How does a small protein grip a surface studded with negative charge? The site considered here, on a ubiquitin-like domain-containing protein from Saprospirales, offers the edge of an acidic β-strand and the end of a neighbouring helix. Its carboxylates and exposed backbone are comfortable in water, so a binder has to make up for the water it displaces.

Target sequence, possibly one domain of the protein: MSTNSEVINITVRIMPSGDELEVELPIYSTGREIKEELLTAEVAPRTDPEGQPYVYDLIFKRKNMPIGDNKTLFDLEIENGDTLYLAPRLVPGTF

Starting minibinder, 64 residues: QRLKMRLGRLRREGDVYVNRFAVNGVERTYYIDADSSPETIREYLRLIYREFRELKEEVRRALQ

A model of the two together, with the target as the first chain:
Amino acid sequence: MSTNSEVINITVRIMPSGDELEVELPIYSTGREIKEELLTAEVAPRTDPEGQPYVYDLIFKRKNMPIGDNKTLFDLEIENGDTLYLAPRLVPGTF
Amino acid sequence: QRLKMRLGRLRREGDVYVNRFAVNGVERTYYIDADSSPETIREYLRLIYREFRELKEEVRRALQ
Repeated sequence: MSTNSEVINITVRIMPSGDELEVELPIYSTGREIKEELLTAEVAPRTDPEGQPYVYDLIFKRKNMPIGDNKTLFDLEIENGDTLYLAPRLVPGTF
Repeated sequence: QRLKMRLGRLRREGDVYVNRFAVNGVERTYYIDADSSPETIREYLRLIYREFRELKEEVRRALQ
């Protein structure tokens, strides 16, 4: 099966550490699937130091917009060499 | 200091799948027979991800 038409090379910047990760991602992967793969590869912590789970957002750098859980890289016209941010946010209601 | 990392996908090369990763230029390559069971391949991926995490931690410590 064709592999280059199915995957693209993406840089993911892990926040707040600033680590950069180059990965091959399928163009039809959704934001949810990409986050799940990144966490499975343990590139970012699943929980904060107090044990509370992080909720991560993926942000498409070039257009400065979030990647929704149900949108694909193809839907957003993300290309080889683009950068995504993986950024944690506070879990709602923890106050 | 920030790390620069690369993590590949399993790719078929003849009779094996190959996965490569790197942290700050230190590279590792892993092979598994392409006819392995899906369960064996999943376990091998877990090993690869564990090795990647350990290399990441090793390199980060060396930068401090």

The binder's first strand pairs with the target's strand, while its helix lies against target Thr40, Ala41 and Glu42. Each step edits the parent sequence, meaning the best design so far. The structures and binding effects, however plausible, are predictions and have not been measured.

## Step 1: L3R/R6I/R11Q

Binder Leu3, in the opening loop, rests on target Asp19 and makes backbone hydrogen bonds to Asp19 and Glu20. On the binder's first two strands, Arg6 lies against target Glu22 and Arg11 forms a salt bridge with target Glu24. In the L3R/R6I/R11Q variant, predicted binding is far weaker than in the parent sequence. No reliable bound arrangement emerges, and the three edits cannot be judged separately.

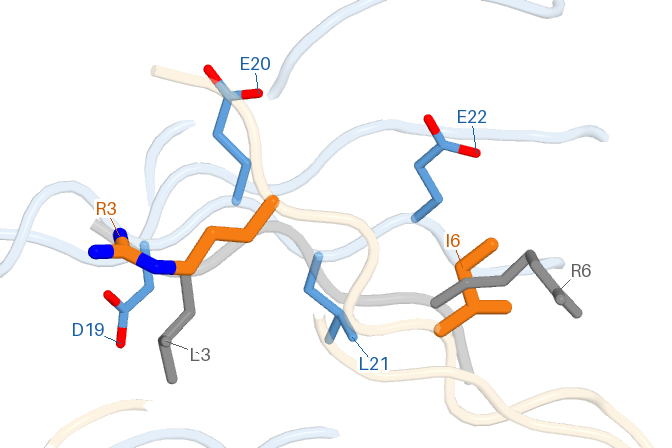
L3R and R6I overlaid on the parent pose near target Asp19 to Glu22, with old side chains gray, new ones orange and target residues blue. In every panel, a dashed line is a polar contact in that particular model; a bond that most other predictions lack is treated as absent in the text.

## Step 2: K4Y/L7S

On the binder's first strand, Lys4 grazes target Glu20, and Leu7 pairs its backbone with that of target Glu22. Basically, K4Y/L7S pushes predicted binding sharply downward. The binder's placement becomes uncertain, perhaps because it loses both a positive charge and a hydrophobic side chain from the pairing strand.

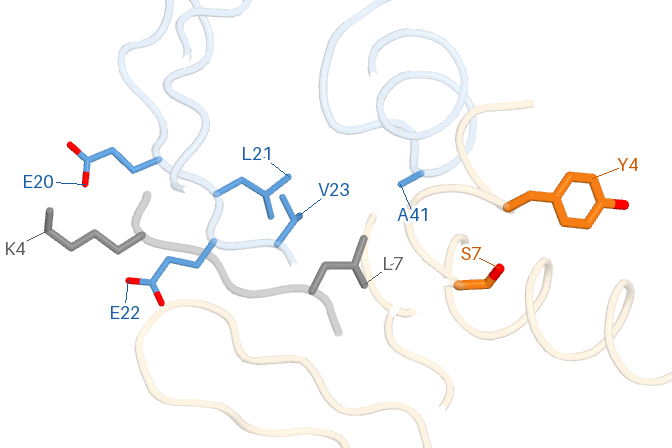
K4Y/L7S overlaid on the parent pose, with target Glu20 to Val23 and Ala41.

## Step 3: Y49L

Tyr49, on the binder's helix, sits against target Thr40 and Ala41. The binder bearing Y49L is predicted to engage the target far less tightly than the parent sequence does. It finds no convincing fit, which suggests that the shorter, branched leucine cannot replace the broad ring and its hydroxyl.

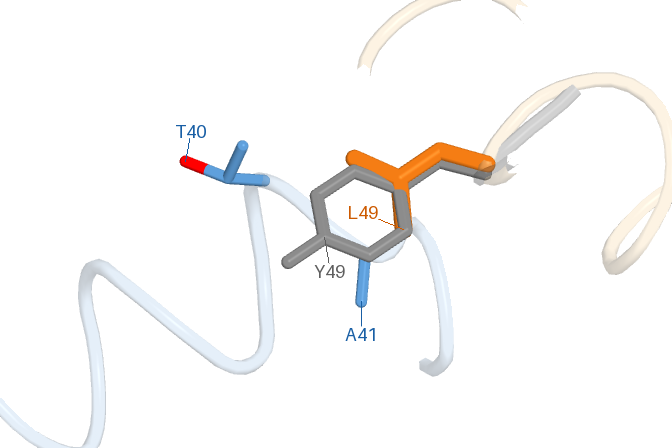
Y49L overlaid on the parent pose beside target Thr40 and Ala41.

## Step 4: L7Y/R11K

Binder Leu7 holds target Glu22 backbone to backbone, and binder Arg11 pairs with the charge of target Glu24. In the L7Y/R11K variant, the modelled association is weaker than in the parent sequence. Both interactions survive, but binder Arg9 loses its hydrogen bond to the backbone of target Glu24. The edits may disturb the loop between them.

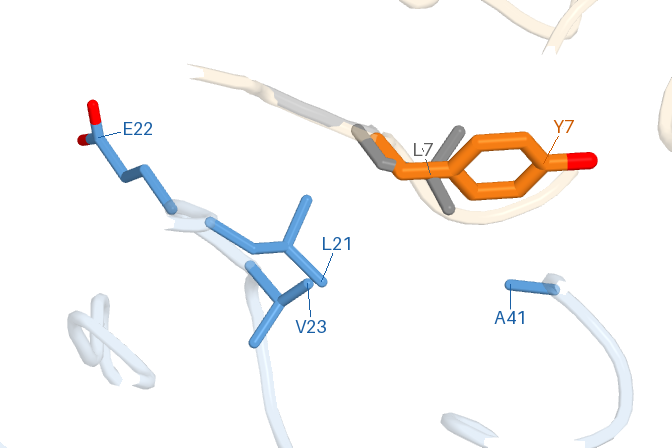
L7Y with target Leu21, Glu22, Val23 and Ala41.

## Step 5: R2P/M5R/R6K

Binder Arg2 touches target Gly18, near the like charge of target Arg13. Binder Met5 covers target Asp19 and Leu21 and pairs with the backbone of Glu20 and Glu22, while binder Arg6 leans on Glu22. Together, R2P/M5R/R6K drives computed binding steeply downward. No dependable complex results. Putting a charge against hydrophobic Leu21 is a plausible cause, though M5R is not tested alone.

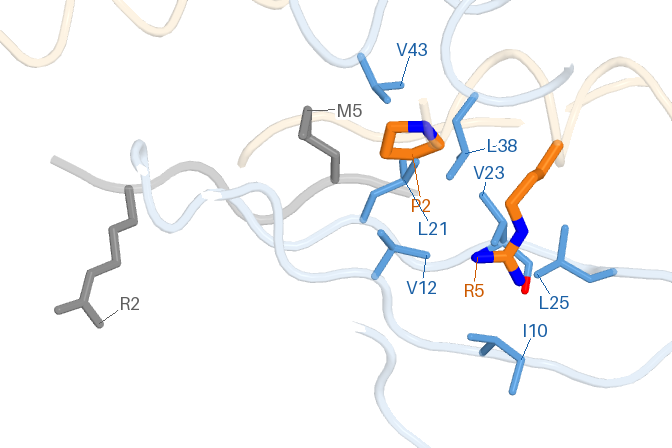
M5R and R2P overlaid on the parent pose, with target residues including Leu21, Val23 and Val43.

## Step 6: L3F/L7Y/R53D

Binder Leu3 and Leu7 line the target strand at Asp19, Glu20 and Glu22, and Arg53 on the binder's helix forms a salt bridge with target Glu42. The binder bearing L3F/L7Y/R53D is expected to hold the target much less tightly than the parent sequence does. Its contacts are unresolved, but an aspartate facing Glu42 would probably turn attraction into repulsion.

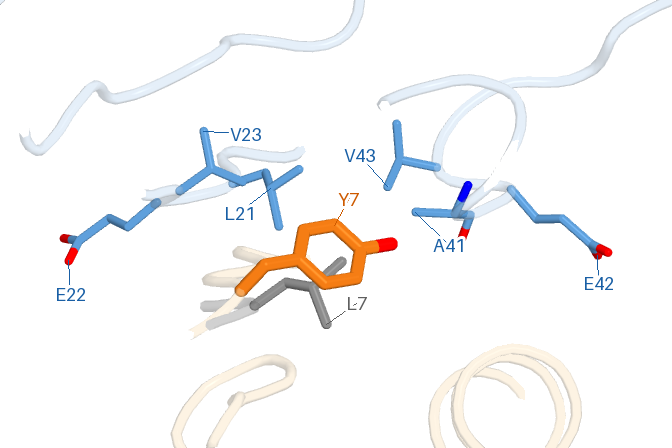
L7Y overlaid on the parent pose, with target Leu21 to Val23 and Ala41 to Val43.

## Step 7: L7Y/R53H

The same backbone partner of target Glu22, binder Leu7, changes along with binder Arg53, the counter-charge to target Glu42. In the L7Y/R53H variant, predicted binding is weaker than in the parent sequence. Tyr7 keeps the backbone pairing, and His53 makes a hydrogen bond to Glu42 in place of the salt bridge. Histidine, being shorter and mostly neutral, may suit the carboxylate less well, although Tyr7 could also contribute.

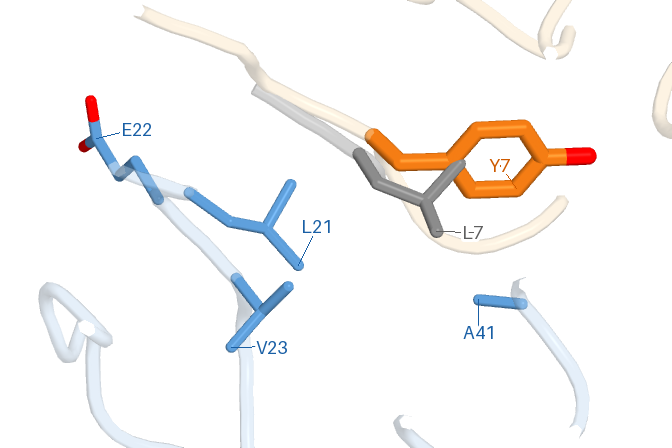
L7Y beside target Leu21 to Val23 and Ala41.

## Step 8: R6K/L10I

Binder Arg6 lies against target Glu22, whereas Leu10, in the binder's next loop, has no lasting contact with the target. Basically, R6K/L10I pushes predicted binding upward, and this variant becomes the parent sequence. Lys6 still rests on Glu22 and keeps the positive charge, and Ile10 stays off the interface. The contacts do not explain the gain.

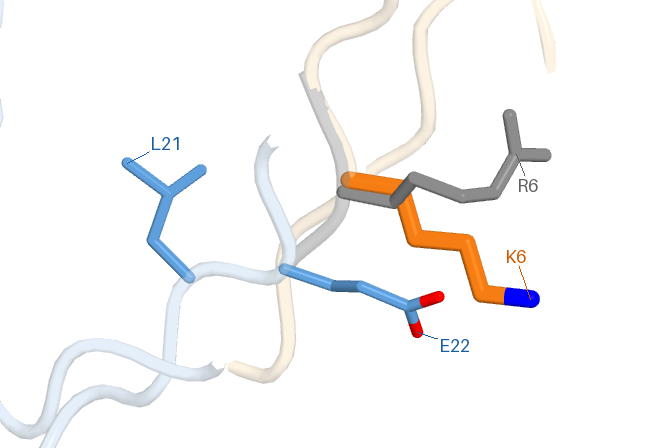
R6K with target Leu21 and Glu22.

## Step 9: L3Q/K6E/L7Y

Binder Leu3 meets target Asp19 and Glu20, and binder Lys6 and Leu7 both meet target Glu22. The binder bearing L3Q/K6E/L7Y is modelled as gripping far less tightly than the parent sequence. It has no well-defined position on the target. A glutamate beside Glu22 is a likely liability, since the two carboxylates would repel.

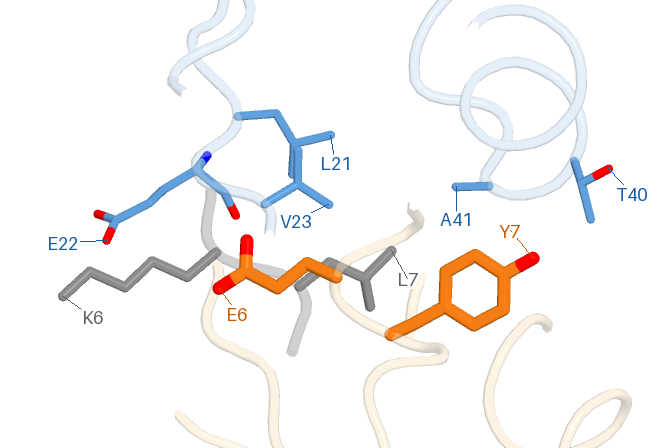
K6E and L7Y overlaid on the parent pose, with target Leu21 to Val23, Thr40 and Ala41.

## Step 10: R2F/L3Q/R53N

Binder Arg2 and Leu3 span target Gly18 to Glu20, and binder Arg53 bridges to target Glu42. In the R2F/L3Q/R53N variant, computed affinity is far lower than in the parent sequence. The new contacts cannot be read reliably. Removing two arginines plausibly reduces attraction to this acidic surface.

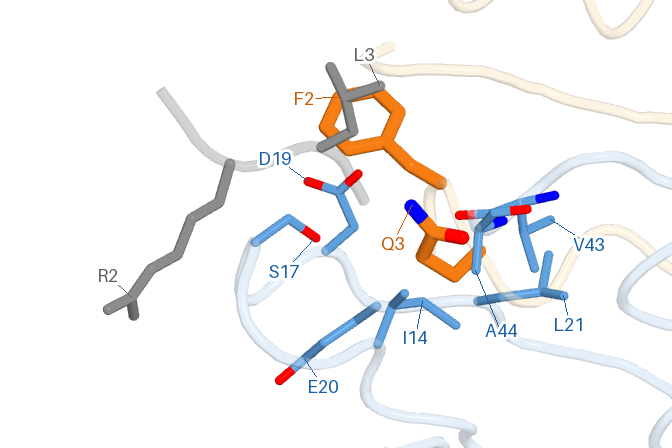
R2F and L3Q overlaid on the parent pose, with target residues including Ser17, Asp19 and Glu20.

## Step 11: K6E/L7Y

Binder Lys6 rests against target Glu22, and binder Leu7 bonds to its backbone. K6E/L7Y sends predicted binding a long way downward, again without a trustworthy bound structure. The loss in step 9 therefore does not require L3Q. Because Tyr7 allows a defined complex in steps 4 and 7, the charge reversal is the stronger suspect.

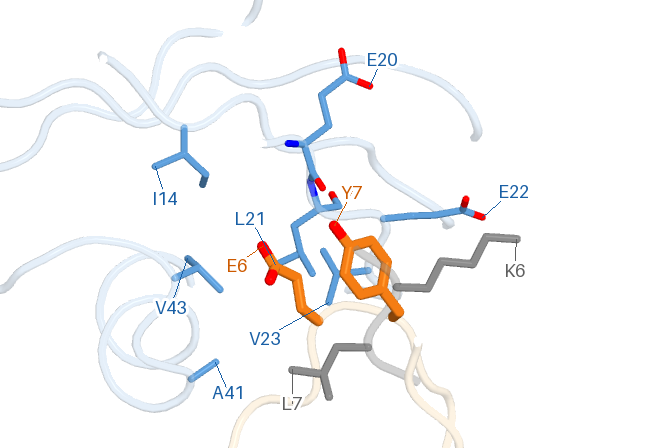
K6E/L7Y overlaid on the parent pose, with target residues including Glu20 to Val23.

## Step 12: L3Y/L7F/R9M

The binder's strand-pairing Leu3 and Leu7 change together with its loop residue Arg9, which touches target Glu24 and Pro26, bonds to the Glu24 backbone and forms a salt bridge with target Glu37. The binder bearing L3Y/L7F/R9M is predicted to engage much less tightly than the parent sequence does. Its placement is unclear. Added aromatic bulk, the loss of arginine's polar contacts, or both may be responsible.

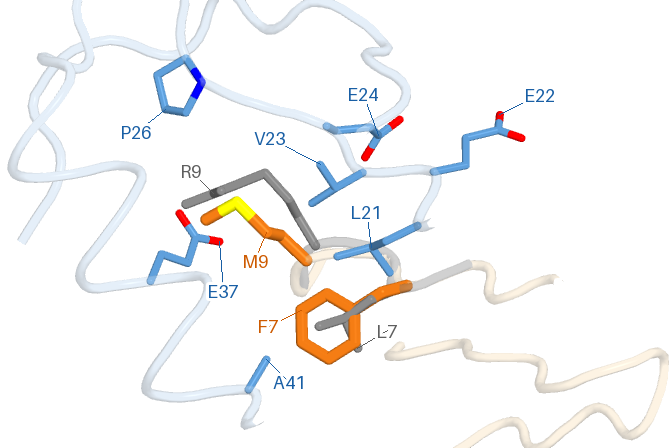
R9M and L7F overlaid on the parent pose, with target residues including Glu22, Glu24, Pro26 and Glu37.

## Step 13: K4R

Binder Lys4 only brushes target Glu20. In the K4R variant, modelled binding is far weaker than in the parent sequence, and no credible docking is found. The charge is unchanged, and so light a contact does not account for so large an effect.

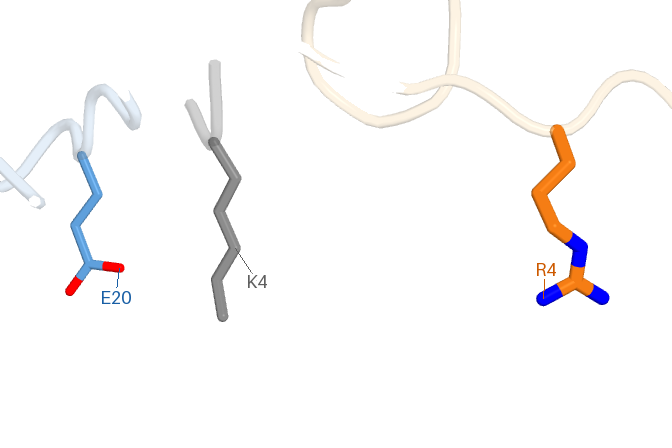
K4R overlaid on the parent pose beside target Glu20.

## Step 14: R9Y

Binder Arg9 lies over target Glu24 and Pro26, bonding to the Glu24 backbone and pairing with the charge of target Glu37. Basically, R9Y moves predicted binding upward, and the edit joins the parent sequence.

Tyr9 settles against target Val7, Glu24 and Pro26, bonds to the backbone of target Ser2, and uses its own backbone to bond to Glu24. Elsewhere, binder Leu7 gains backbone pairing with target Glu24, binder Tyr17 touches target Thr3, and binder Tyr49 gains a hydrogen bond to target Glu37. The ring seems to suit this partly nonpolar patch, and the added contacts apparently outweigh the lost salt bridge.

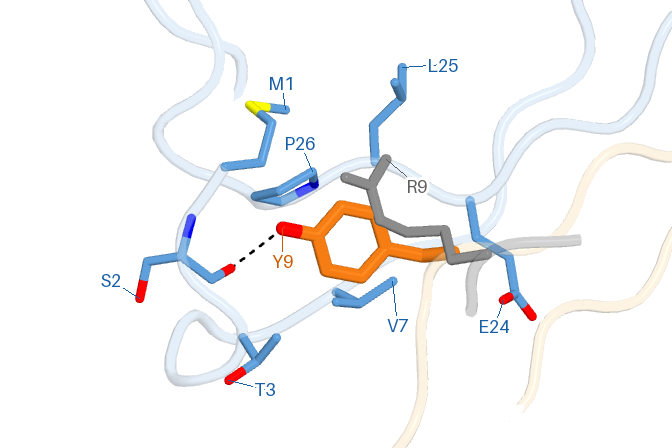
R9Y with target residues including Ser2, Val7, Glu24 and Pro26.

## Step 15: T40E/Y49L

On the binder's helix, Thr40 has no persistent target contact, while Tyr49 bonds to target Glu37 and lies against the target's Glu37, Thr40 and Ala41. The binder bearing T40E/Y49L is expected to engage less tightly than the parent sequence does. Leu49 reaches only Ala41. As in step 3, losing the tyrosine is the likely cost, though T40E may play a part.

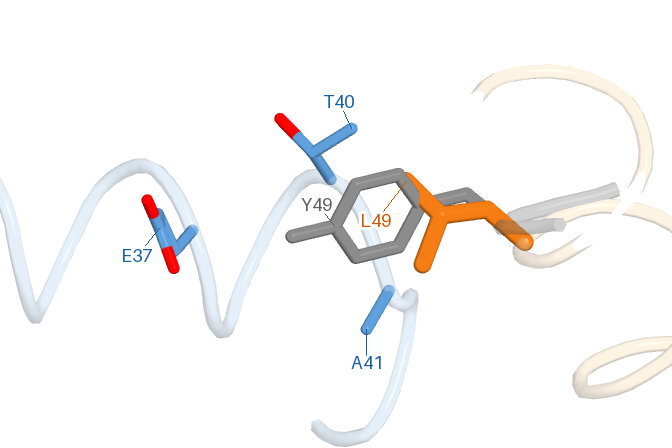
Y49L with target Glu37, Thr40 and Ala41.

## Step 16: R2P/V18A/I48V

Binder Arg2 touches target Gly18. Val18 on the binder's third strand and Ile48 on its helix make no regular contact with the target. In the R2P/V18A/I48V variant, predicted binding is stronger than in the parent sequence, and all three edits are carried forward. Pro2 still touches Gly18, while binder Tyr17 leaves target Thr3. Proline may stiffen the loop, but the contacts do not explain the gain and no single edit can take the credit.

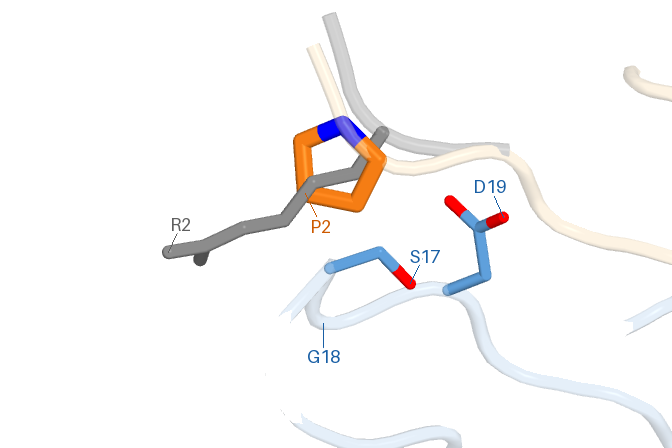
R2P with target Ser17, Gly18 and Asp19.

## Step 17: Y9N/R11A/Y49V

Binder Tyr9 covers target Val7, Glu24 and Pro26, binder Arg11 bridges to Glu24, and binder Tyr49 meets target Glu37, Thr40 and Ala41. Y9N/R11A/Y49V pushes computed binding sharply downward. The binder shifts: Asn9 makes only a hydrogen bond to the Glu24 backbone, Ala11 loses steady contact, and Val49 rests on target Ala41 and Glu42. Binder Leu7 loses its pairing with Glu24, and binder Met5 and Phe52 part from target Val43 and Ala41, respectively. Shrinking three side chains at once probably loosens the wider interface.

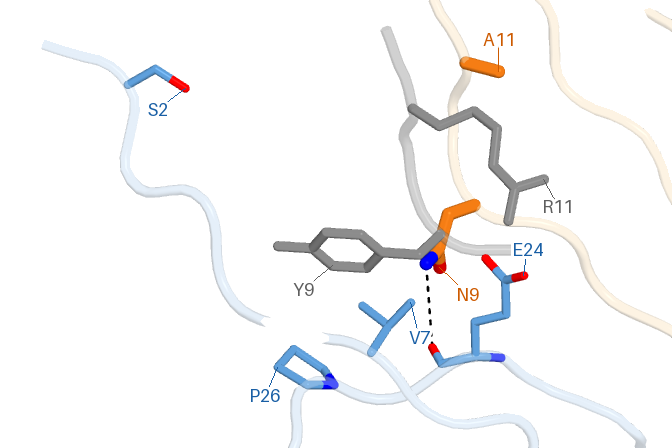
Y9N and R11A with target Ser2, Val7, Glu24 and Pro26.

## The resulting design

The best design is that of step 16. It carries R2P/R6K/R9Y/L10I/V18A/I48V and is predicted to bind far better than the start, with a confidently modelled interface.

Final sequence: QPLKMKLGYIRREGDVYANRFAVNGVERTYYIDADSSPETIREYLRLVYREFRELKEEVRRALQ

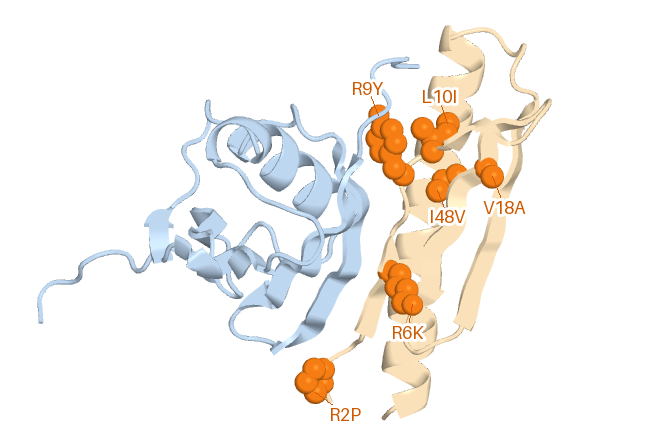
The whole final complex, with the target pale blue, the binder pale orange and side chains that differ from the start as orange spheres.

## What the target wants

The predictions favor a binder whose residues 3, 5 and 7 pair their backbones with target Glu20, Glu22 and Glu24, with hydrophobic Met5 against target Leu21 and Val43. They favor tyrosine at binder position 9, over target Val7 and Pro26, and at position 49, against target Glu37, Thr40 and Ala41, with binder Phe52 nearby on Ala41 and Val43. Positive side chains surround this core: binder Lys4, Arg11, Arg53 and Arg60 pair with target Glu20, Glu24, Glu42 and Asp19, respectively. Binder Lys6 rests on target Glu22, and binder Lys56 bonds to the target backbone at Ala41 and Glu42.

Single edits argue against leucine at binder position 49 and arginine at position 4. Combined edits argue, less directly, against acidic residues at 6 or 53, a charge at 5, and replacing Leu3 or Leu7. Overall, the predictions favor positive charge beside the target's carboxylates, with aromatic or hydrophobic side chains on the nonpolar patches between them.